Substitutions in a nanobody designed against a Streptomyces DUF6924 protein

The target is a DUF6924 domain-containing protein from Streptomyces: MDAALVVRTDYGHEPIWRAIVTELTQPWGEDDERAALVHIVDDPAWSDATVEEIRAAAQAGDRTVFLVDSTAIRHSHFAMLAVDLDTTEETIPGQGTFRLEPAAVQEVHMQRFIDNVSFTDYIDQAARDPDNIVWSPY

The starting binder is this nanobody, numbered sequentially along its chain: QVQLVESGGGLVQPGGSLRLSCVDSRSILSMANNNWYRQAPGKERELVAALFPLGSAKYADSVKGRFTISRDNAKNTVYLQMRDLKPEDTAVYYCNLAELRSGGGNPWGQGTQVTVSS

Backbone model:
């Protein structure tokens, strides 16, 4: 399983960014038995990149990318944006995304990698949540 | 082993223009961000301009309105057109690719020196 792909698109709030990275690199799973496996893109060339720009830059084989955007930086739970990479075209801007807490990134990445949970299932899960995010199940 | 090759630098007076070129022999320009960076003596390397795969461009505030990034896919070349050059633009200019899964990063080339002096 390739590392979870995390892209920084907000470059104005370094301490919050570092706190999110710390969360992304924690062990995960029911008893914290799994080491974090993340690939972090921290290059200002991606500043304010749109979902479409990220999709156009994605490589074959990646199912999901996780963005730390300005919304995530300001969010009370630092909810990142998950972007579906299985679609080659987006019919409506912003479709094929959902919000999730940083602690949920590894689980979502794994479930998408093994094709156990569909991206639409996560969209529906977020829509049913009172805060409109996907939480870590642990 | 294949590297991006920068060219087009030189000595120019304030207010002058230069066009930098970056040639990619591997033909991967359309799949990655194509970027120009610069490094002045005693300073850290900074992003100057980024060209996204879909054709949008972003610029450092210090060069907005004066610099234009573009690409010619038929020639595997990225350009940085610099106008109204100022002494603070003096630096070695590098091109590079910003790929999402570039784990070790692409090696930096030698760059091309731009010197703006009266």
């Amino acid at each position: 399983m390739d590392a979870a792909l995390v892209v920084r698109t907000d470059y104005g709030h370094e301490p919050i960014w570092r706190a999110i990275v710390t969360e992304l690199t924690q062990p995960w799973g029911e008893d914290d038995e799994r080491a974090a496996l993340v690939h972090i893109v921290d290059d200002p060339a991606w500043s304010d990149a749109t979902v479409e720009e990220i999709r156009a830059a994605a490589q074959a084989g990646d199912r999901t990318v996780f963005l730390v955007d300005s919304t995530a930086i300001r969010h009370s739970h630092f909810a990142m944006l998950a972007v579906d990479l299985d679609t080659t075209e987006e019919t409506i801007p912003g479709q094929g995304t959902f919000r999730l807490e940083p602690a949920a990134v590894q689980e979502v990445h794994m479930q998408r990698f093994i094709d156990n949970v569909s991206f639409t299932d996560y969209i529906d899960q977020a829509a049913r949540d009172p805060d409109n995010i996907v939480w870590s199940p642990y | 082993q294949v590297q991006l090759v920068e060219s087009g630098g030189g000595l120019v007076q304030p207010g002058g223009s230069l066009r930098l070129s970056c040639v990619d022999s591997r033909s991967i320009l359309s799949m990655a961000n194509n970027n120009w960076y610069r490094q002045a003596p005693g300073k850290e390397r900074e992003l100057v301009a980024a060209l996204f795969p879909l054709g949008s461009a972003k610029y450092a505030d210090s060069v907005k309105g004066r610099f234009t990034i573009s690409r010619d896919n038929a020639k595997n070349t990225v350009y940085l057109q610099m106008r109204d050059l100022k002494p603070e633009d003096t630096a070695v200019y590098y091109c590079n690719l910003a790929e999402l899964r570039s784990g070790g990063g692409n090696p930096w080339g030698q760059g091309t020196q731009v010197t703006v002096s009266s």

All structures and changes in binding here are predictions, not measurements.

What happens when p.Asn33Trp and p.Ala50Ile are made together in the binder? Asn33, in CDR1, hydrogen-bonds to the backbone of target Ala45 and rests against target Trp46, while Ala50, in CDR2, touches the same alanine. The pair is predicted to destabilize the complex severely. No reliable binding arrangement emerges, perhaps because the larger side chains lack room beside this target loop.

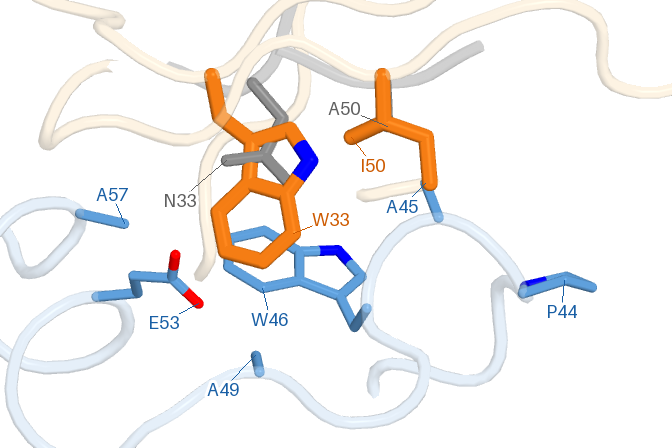
Substitutions p.Asn33Trp and p.Ala50Ile near target Pro44, Ala45 and Trp46, with old side chains gray, new ones orange and target residues blue. The close-ups each come from a single predicted structure, whose polar contacts are dashed; some don't hold up in repeat predictions, and the text doesn't count them.

How does p.Phe52Trp fare? Binder Phe52, in CDR2, lies against target Trp46, Ala49 and Glu53. The variant comes out behind the starting design in the prediction. Tryptophan keeps those contacts, reaches target Ser47 and hydrogen-bonds to the target Ala45 backbone. However, binder Ala50 loses target Ala45 and binder Lys58 loses its bond to target Asp48, suggesting that the larger ring displaces its neighbors.

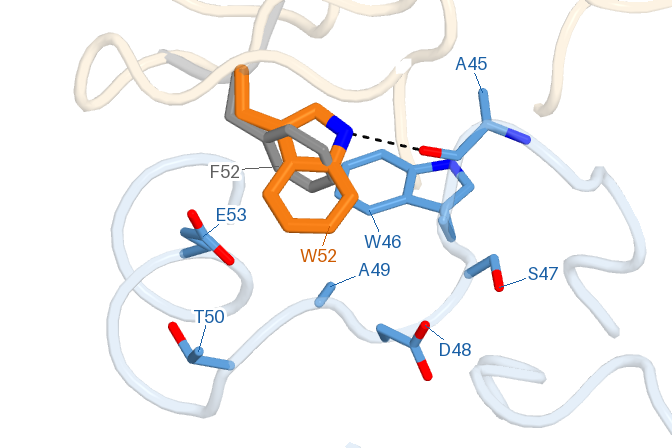
Substitution p.Phe52Trp with target Ala45, Trp46, Ser47, Ala49 and Glu53.

What do p.Ser56Thr and p.Ala98Thr do? The binder's Ser56, in CDR2, hydrogen-bonds to target Glu53, and its Ala98, in CDR3, touches target Trp46. Predicted binding is essentially unchanged, so the starting design remains the running best. Thr56 preserves the hydroxyl and its bond, while Thr98 adds a hydrogen bond to target Asp43 that may only repay the cost of shedding water.

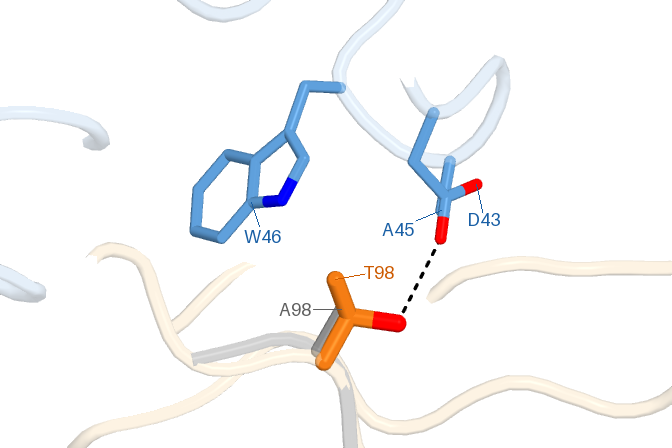
Substitution p.Ala98Thr beside target Asp43, Ala45 and Trp46.

What about p.Asn33Lys with p.Ser102Val? Binder Asn33 engages target Ala45 and Trp46, whereas Ser102, in CDR3, only grazes target His39. This variant is less likely to bind, by the model. Lys33 retains the backbone bond and Val102 stays peripheral, but binder Ala50 again loses target Ala45. Crowding by lysine is plausible, though neither substitution is tested alone.

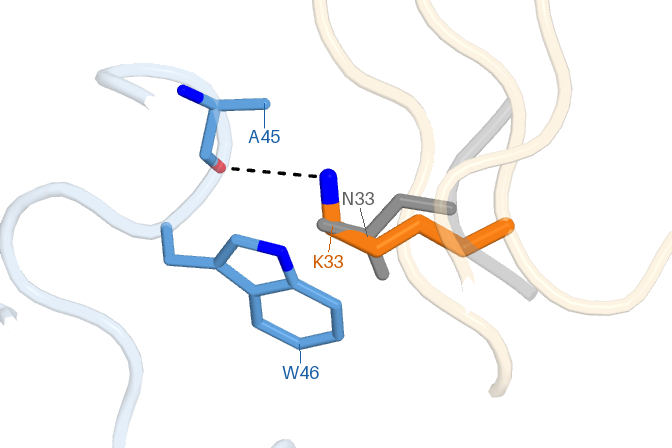
Substitution p.Asn33Lys next to target Ala45 and Trp46.

How does the complex respond to p.Met31Thr and p.Ser56Gly? Binder Met31, in CDR1, brushes target Ala57, and binder Ser56 bonds to target Glu53. The prediction puts the pair level with the running best, and it is not kept. Thr31 finds no lasting partner and Gly56 gives up the hydrogen bond, which suggests that neither original side chain contributes much.

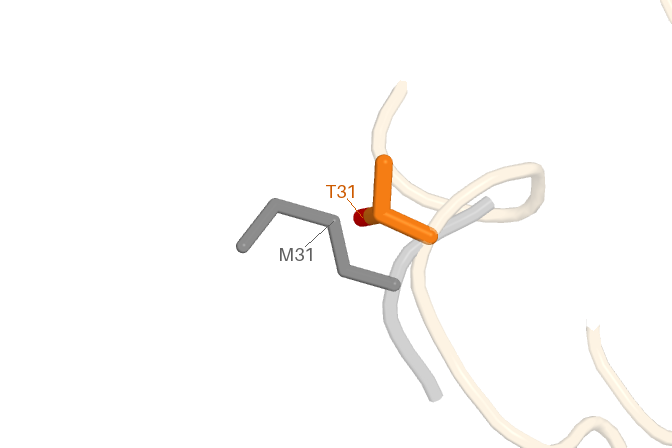
Substitution p.Met31Thr, with no target residue near enough to draw.

What follows from p.Leu54Val and p.Ser102Lys? Binder Leu54, in CDR2, leans on Glu52 and Ala56 of a target helix, and binder Ser102 skims target His39. There is no real change in predicted binding, and the starting design stays. The shorter valine touches target Glu53 instead, while lysine remains at the fringe, so both positions appear tolerant.

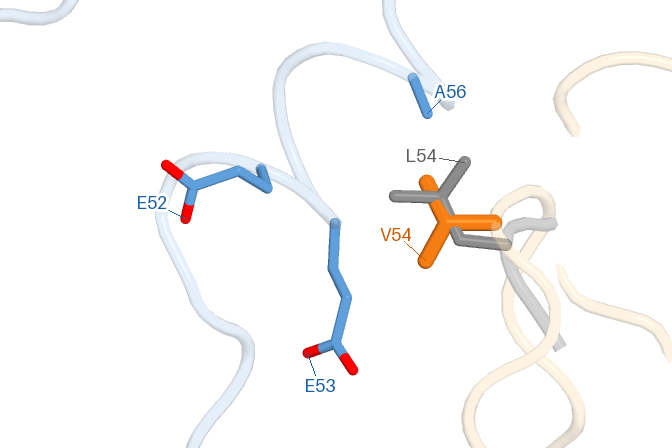
Substitution p.Leu54Val with target Glu52, Glu53 and Ala56.

Where do p.Met31Ile and p.Ala98Met leave the design? Binder Met31 has only glancing contact with target Ala57, and binder Ala98 meets target Trp46. Together they are predicted to improve binding, and both enter the running best. Met98 spans target Asp43 and Trp46, while Ile31 remains marginal. In CDR3, Glu99 gains a hydrogen bond to target Gln59 as Arg101 leaves that residue, and Leu100 reaches target Ala58. Methionine may fill space and resettle the loop, but the credit cannot be divided.

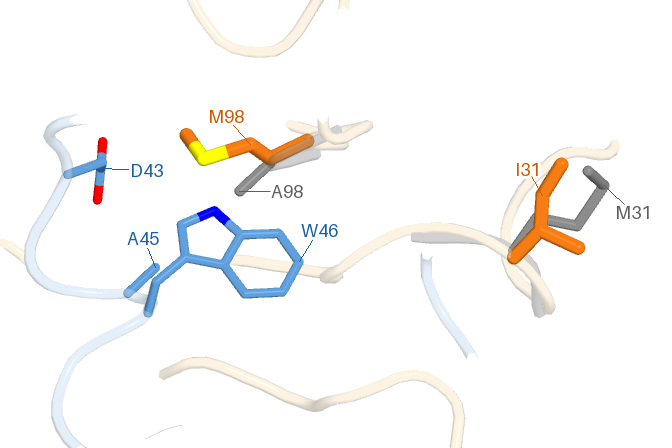
Substitutions p.Ala98Met and p.Met31Ile, with target Asp43, Ala45 and Trp46.

What is the effect of p.Phe52Ser with p.Arg101Asn? Binder Phe52 covers target Trp46, Ala49 and Glu53. Binder Arg101 forms a salt bridge with target Asp62, touches target Leu5, and hydrogen-bonds to target His39 and the target Ala3 backbone. The pair is predicted to impair binding. Ser52 contacts only target Glu53, bonding to it in place of binder Ser56, and Asn101 touches only target Gln59. Lost aromatic contact, lost charge pairing or both could be responsible.

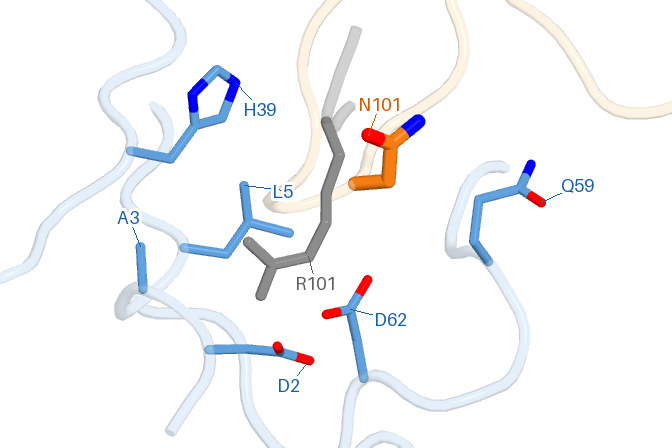
Substitution p.Arg101Asn among target Ala3, Leu5, His39, Gln59 and Asp62.

How do p.Met98Val and p.Leu100Met compare with the running best? Binder Met98 lies over target Asp43 and Trp46, and binder Leu100 sits among target Leu5, Trp46, Ala57 and Ala58. They come out behind in the prediction. Met100 keeps its partners and adds target Ile54, but Val98 scarcely reaches the target, and binder Glu99 loses its bond to target Gln59. Branched valine may fit poorly, or flexible methionine may cost more to immobilize than leucine.

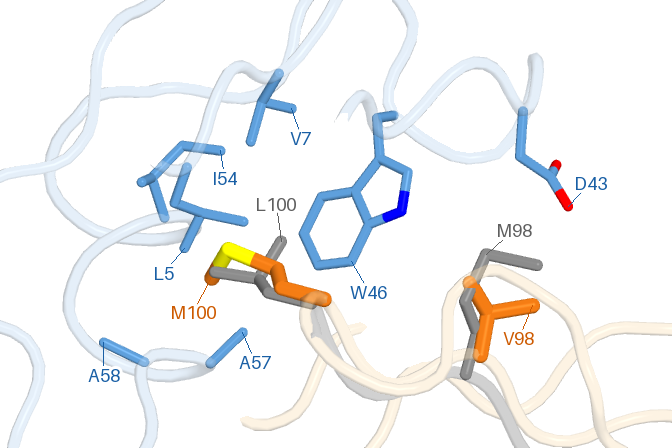
Substitutions p.Leu100Met and p.Met98Val with target Leu5, Asp43, Trp46, Ile54 and Ala57.

What does p.Arg101Tyr do on its own? The binder's arginine pairs with target Asp62 and bonds to the target Ala3 backbone, besides contacting target Leu5 and His39. By the model, this variant is far less likely to bind. Tyrosine rests against target Leu5 and Gln59 and keeps its backbone bond to target His39, but neighboring binder Leu100 loses its own. The salt bridge and the Ala3 bond also disappear, so this acidic site probably needs a positive partner.

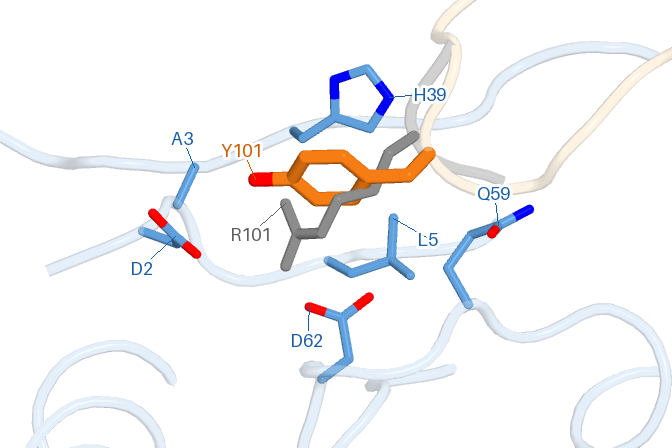
Substitution p.Arg101Tyr near target Asp2, Ala3, Leu5, Gln59 and Asp62.

And what of p.Ser56Arg? Binder Ser56 offers a hydrogen bond to target Glu53. The substitution is predicted to stabilize the complex and joins the running best. Arginine makes a salt bridge with that glutamate and bonds to the target Asp48 backbone, while binder Lys58 gains bonds to the backbone of target Pro44 and Ser47. Charge and reach likely supply what serine, threonine and glycine cannot.

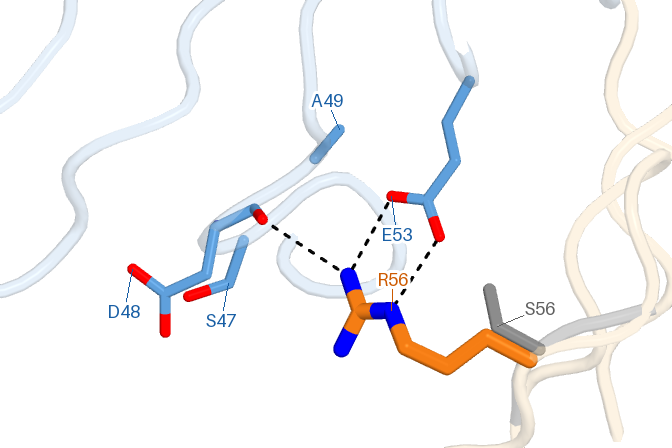
Substitution p.Ser56Arg with target Ser47, Asp48, Ala49 and Glu53.

What comes of p.Lys58Leu and p.Glu99Trp? Binder Lys58, in CDR2, bonds to the backbone of target Pro44 and Ser47, and binder Glu99 to target Gln59. This round is roughly a tie in the prediction, and neither substitution is carried forward. Leu58 now touches target Ala45 and Trp99 lies against target Gln59, so nonpolar contact may offset the missing hydrogen bonds.

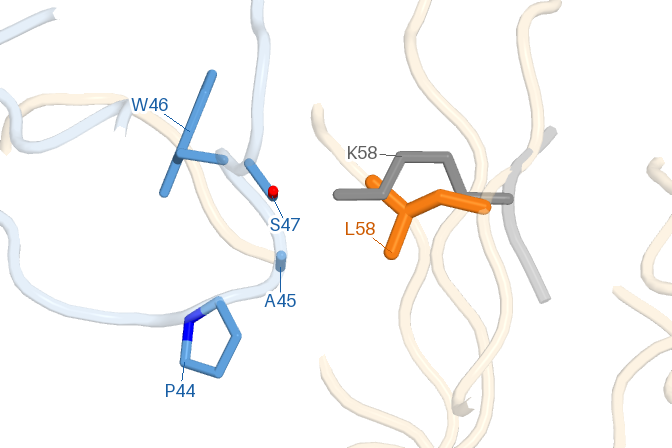
Substitution p.Lys58Leu beside target Pro44, Ala45, Trp46 and Ser47.

How does the design fare with p.Phe52Pro and p.Arg101Asn? Binder Phe52 contacts target Trp46, Ala49 and Glu53, while binder Arg101 engages target Ala3, His39, Gln59 and Asp62. The pair is predicted to impair binding greatly, and the binder cannot be placed with confidence. The setback exceeds that of the earlier round pairing Asn101 with Ser52, hinting that proline distorts CDR2 as well as removing the aromatic ring, although the running best has since changed.

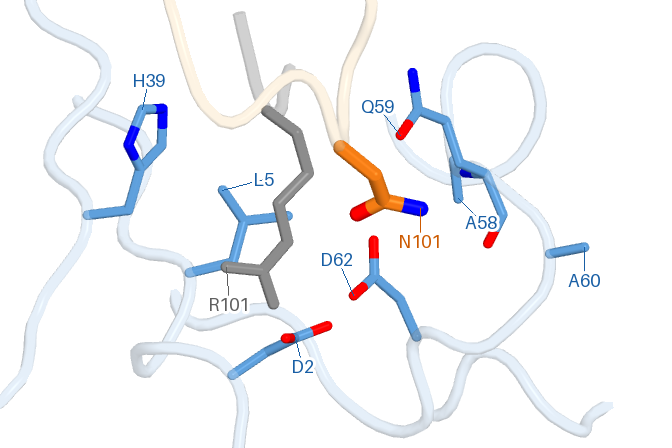
Substitution p.Arg101Asn, overlaid on the earlier design's pose, near target Asp2, His39, Gln59 and Asp62.

What if p.Arg101Lys is combined with p.Gly103Trp? Binder Arg101 has the same partners as in the previous round, and Gly103, in CDR3, just brushes target His39. The combination is predicted to destabilize the complex. Lys101 forms salt bridges with target Asp2 and Asp62 but lacks the bonds to target Ala3 and His39, and Trp103 makes no consistent contact. Charge alone may not replace arginine's hydrogen bonding, though losing glycine's flexibility could also matter.

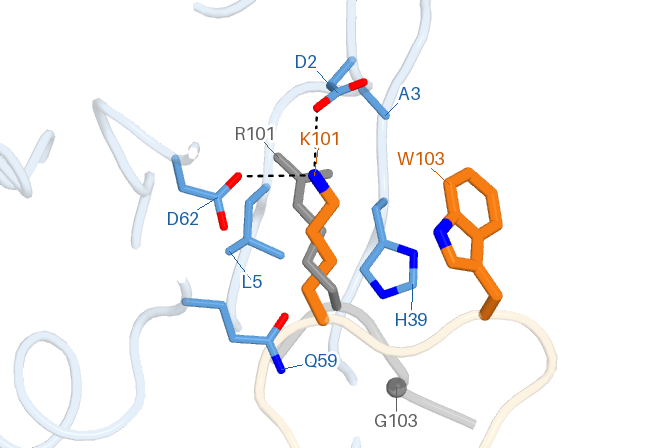
Substitutions p.Arg101Lys and p.Gly103Trp with target Asp2, Ala3, His39 and Asp62.

Where do p.Asn33Lys and p.Arg56Lys lead? Binder Asn33 contacts target Ala45 and Trp46, and binder Arg56 links target Asp48 and Glu53. The variant comes out far behind in the prediction, with no trustworthy structure to explain why. Lys33 is a suspect, having appeared in an earlier setback, but losing arginine's forked hydrogen-bonding tip may add to the cost.

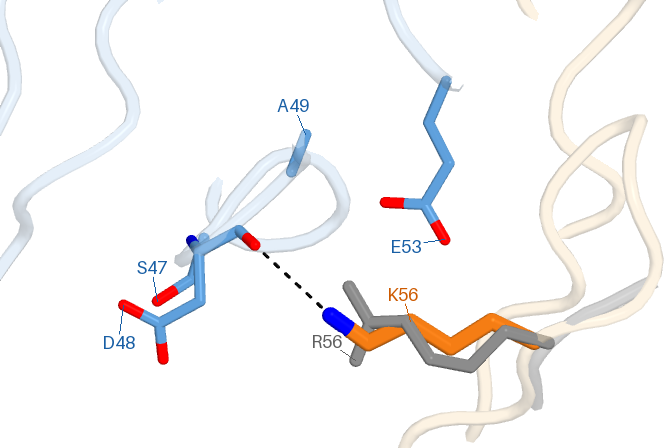
Substitution p.Arg56Lys near target Ser47, Asp48, Ala49 and Glu53.

What results from p.Met98Ala with p.Leu100Phe? Binder Met98 touches target Asp43 and Trp46, and binder Leu100 meets target Leu5, Val7, Trp46 and Ala57. This design is more likely to bind, by the model, and becomes the running best. Phe100 keeps leucine's partners, including the backbone bond to target His39, and adds target Val41, Ile54 and Ala58. The restored Ala98 touches only target Trp46. The ring probably fills the hydrophobic pocket more fully, and alanine may leave it room, but their effects are not separated.

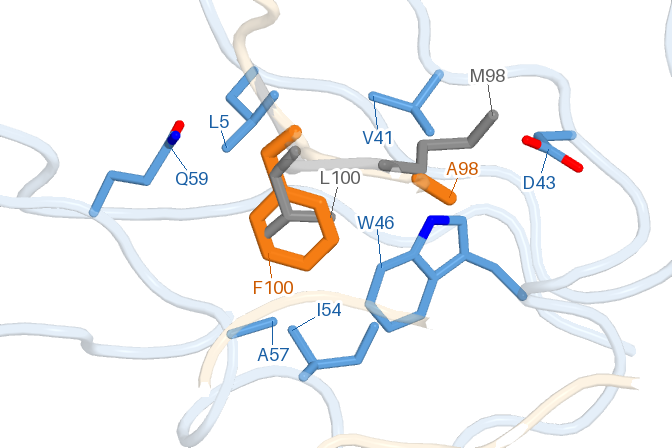
Substitutions p.Leu100Phe and p.Met98Ala among target Leu5, Val41, Trp46, Ile54 and Ala57.

What happens with p.Asn96Arg and p.Phe100His? Binder Asn96, in CDR3, lightly touches target Asp43, and binder Phe100 occupies the pocket around target Val7, Val41, Trp46 and Ile54. The pair is predicted to destabilize the complex sharply, leaving no dependable arrangement to inspect. Polar histidine likely suits the pocket poorly, and the bulky arginine may also interfere.

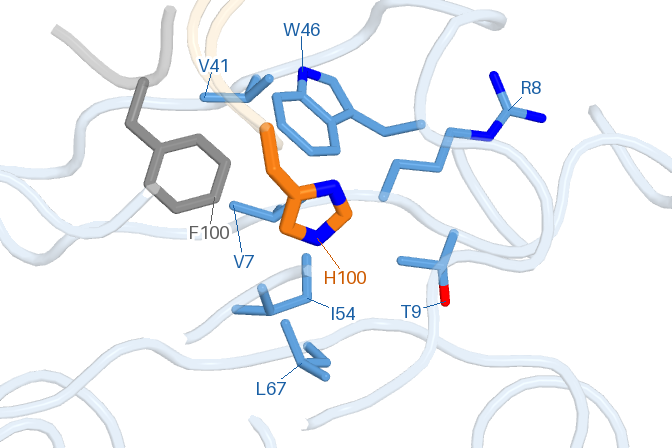
Substitution p.Phe100His, overlaid on the earlier design's pose, with target Val7, Val41, Trp46 and Ile54.

Which design is best overall? It carries p.Met31Ile, p.Ser56Arg and p.Leu100Phe, with position 98 back at alanine. It comes out far ahead of the start in the prediction, and its interface is modelled with moderate confidence.

Its sequence is: QVQLVESGGGLVQPGGSLRLSCVDSRSILSIANNNWYRQAPGKERELVAALFPLGRAKYADSVKGRFTISRDNAKNTVYLQMRDLKPEDTAVYYCNLAEFRSGGGNPWGQGTQVTVSS

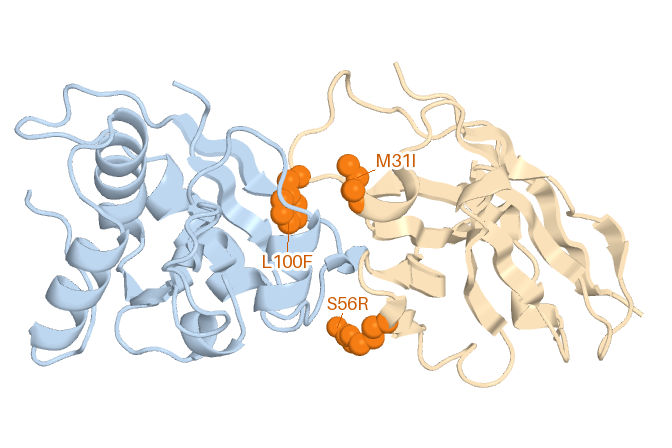
The whole final complex, with the target pale blue, the binder pale orange and side chains that differ from the start as orange spheres.

What, then, does this target want from a binder? The predictions favor a large hydrophobic side chain at binder position 100, best of all phenylalanine alongside Ala98, in the pocket bordered by target Trp46. They favor arginine at 101, facing target Asp62, and at 56, facing target Glu53, each combining a salt bridge with a bond to the target backbone. They also favor keeping binder Phe52 against target Trp46, and compact Asn33 and Ala50 beside target Ala45. Binder framework residues Tyr37, bonded to target Asp43, and Leu47, against target Pro44 and Ala45, support this patch but are untested.

Binder positions 31, 54, 58, 99 and 102 appear more forgiving. The predictions disfavor tyrosine at 101 and tryptophan at 52. On the less direct evidence of paired substitutions, they also discourage asparagine or lysine at 101, serine or proline at 52, histidine at 100, and added bulk at 33, 50, 96 or 103.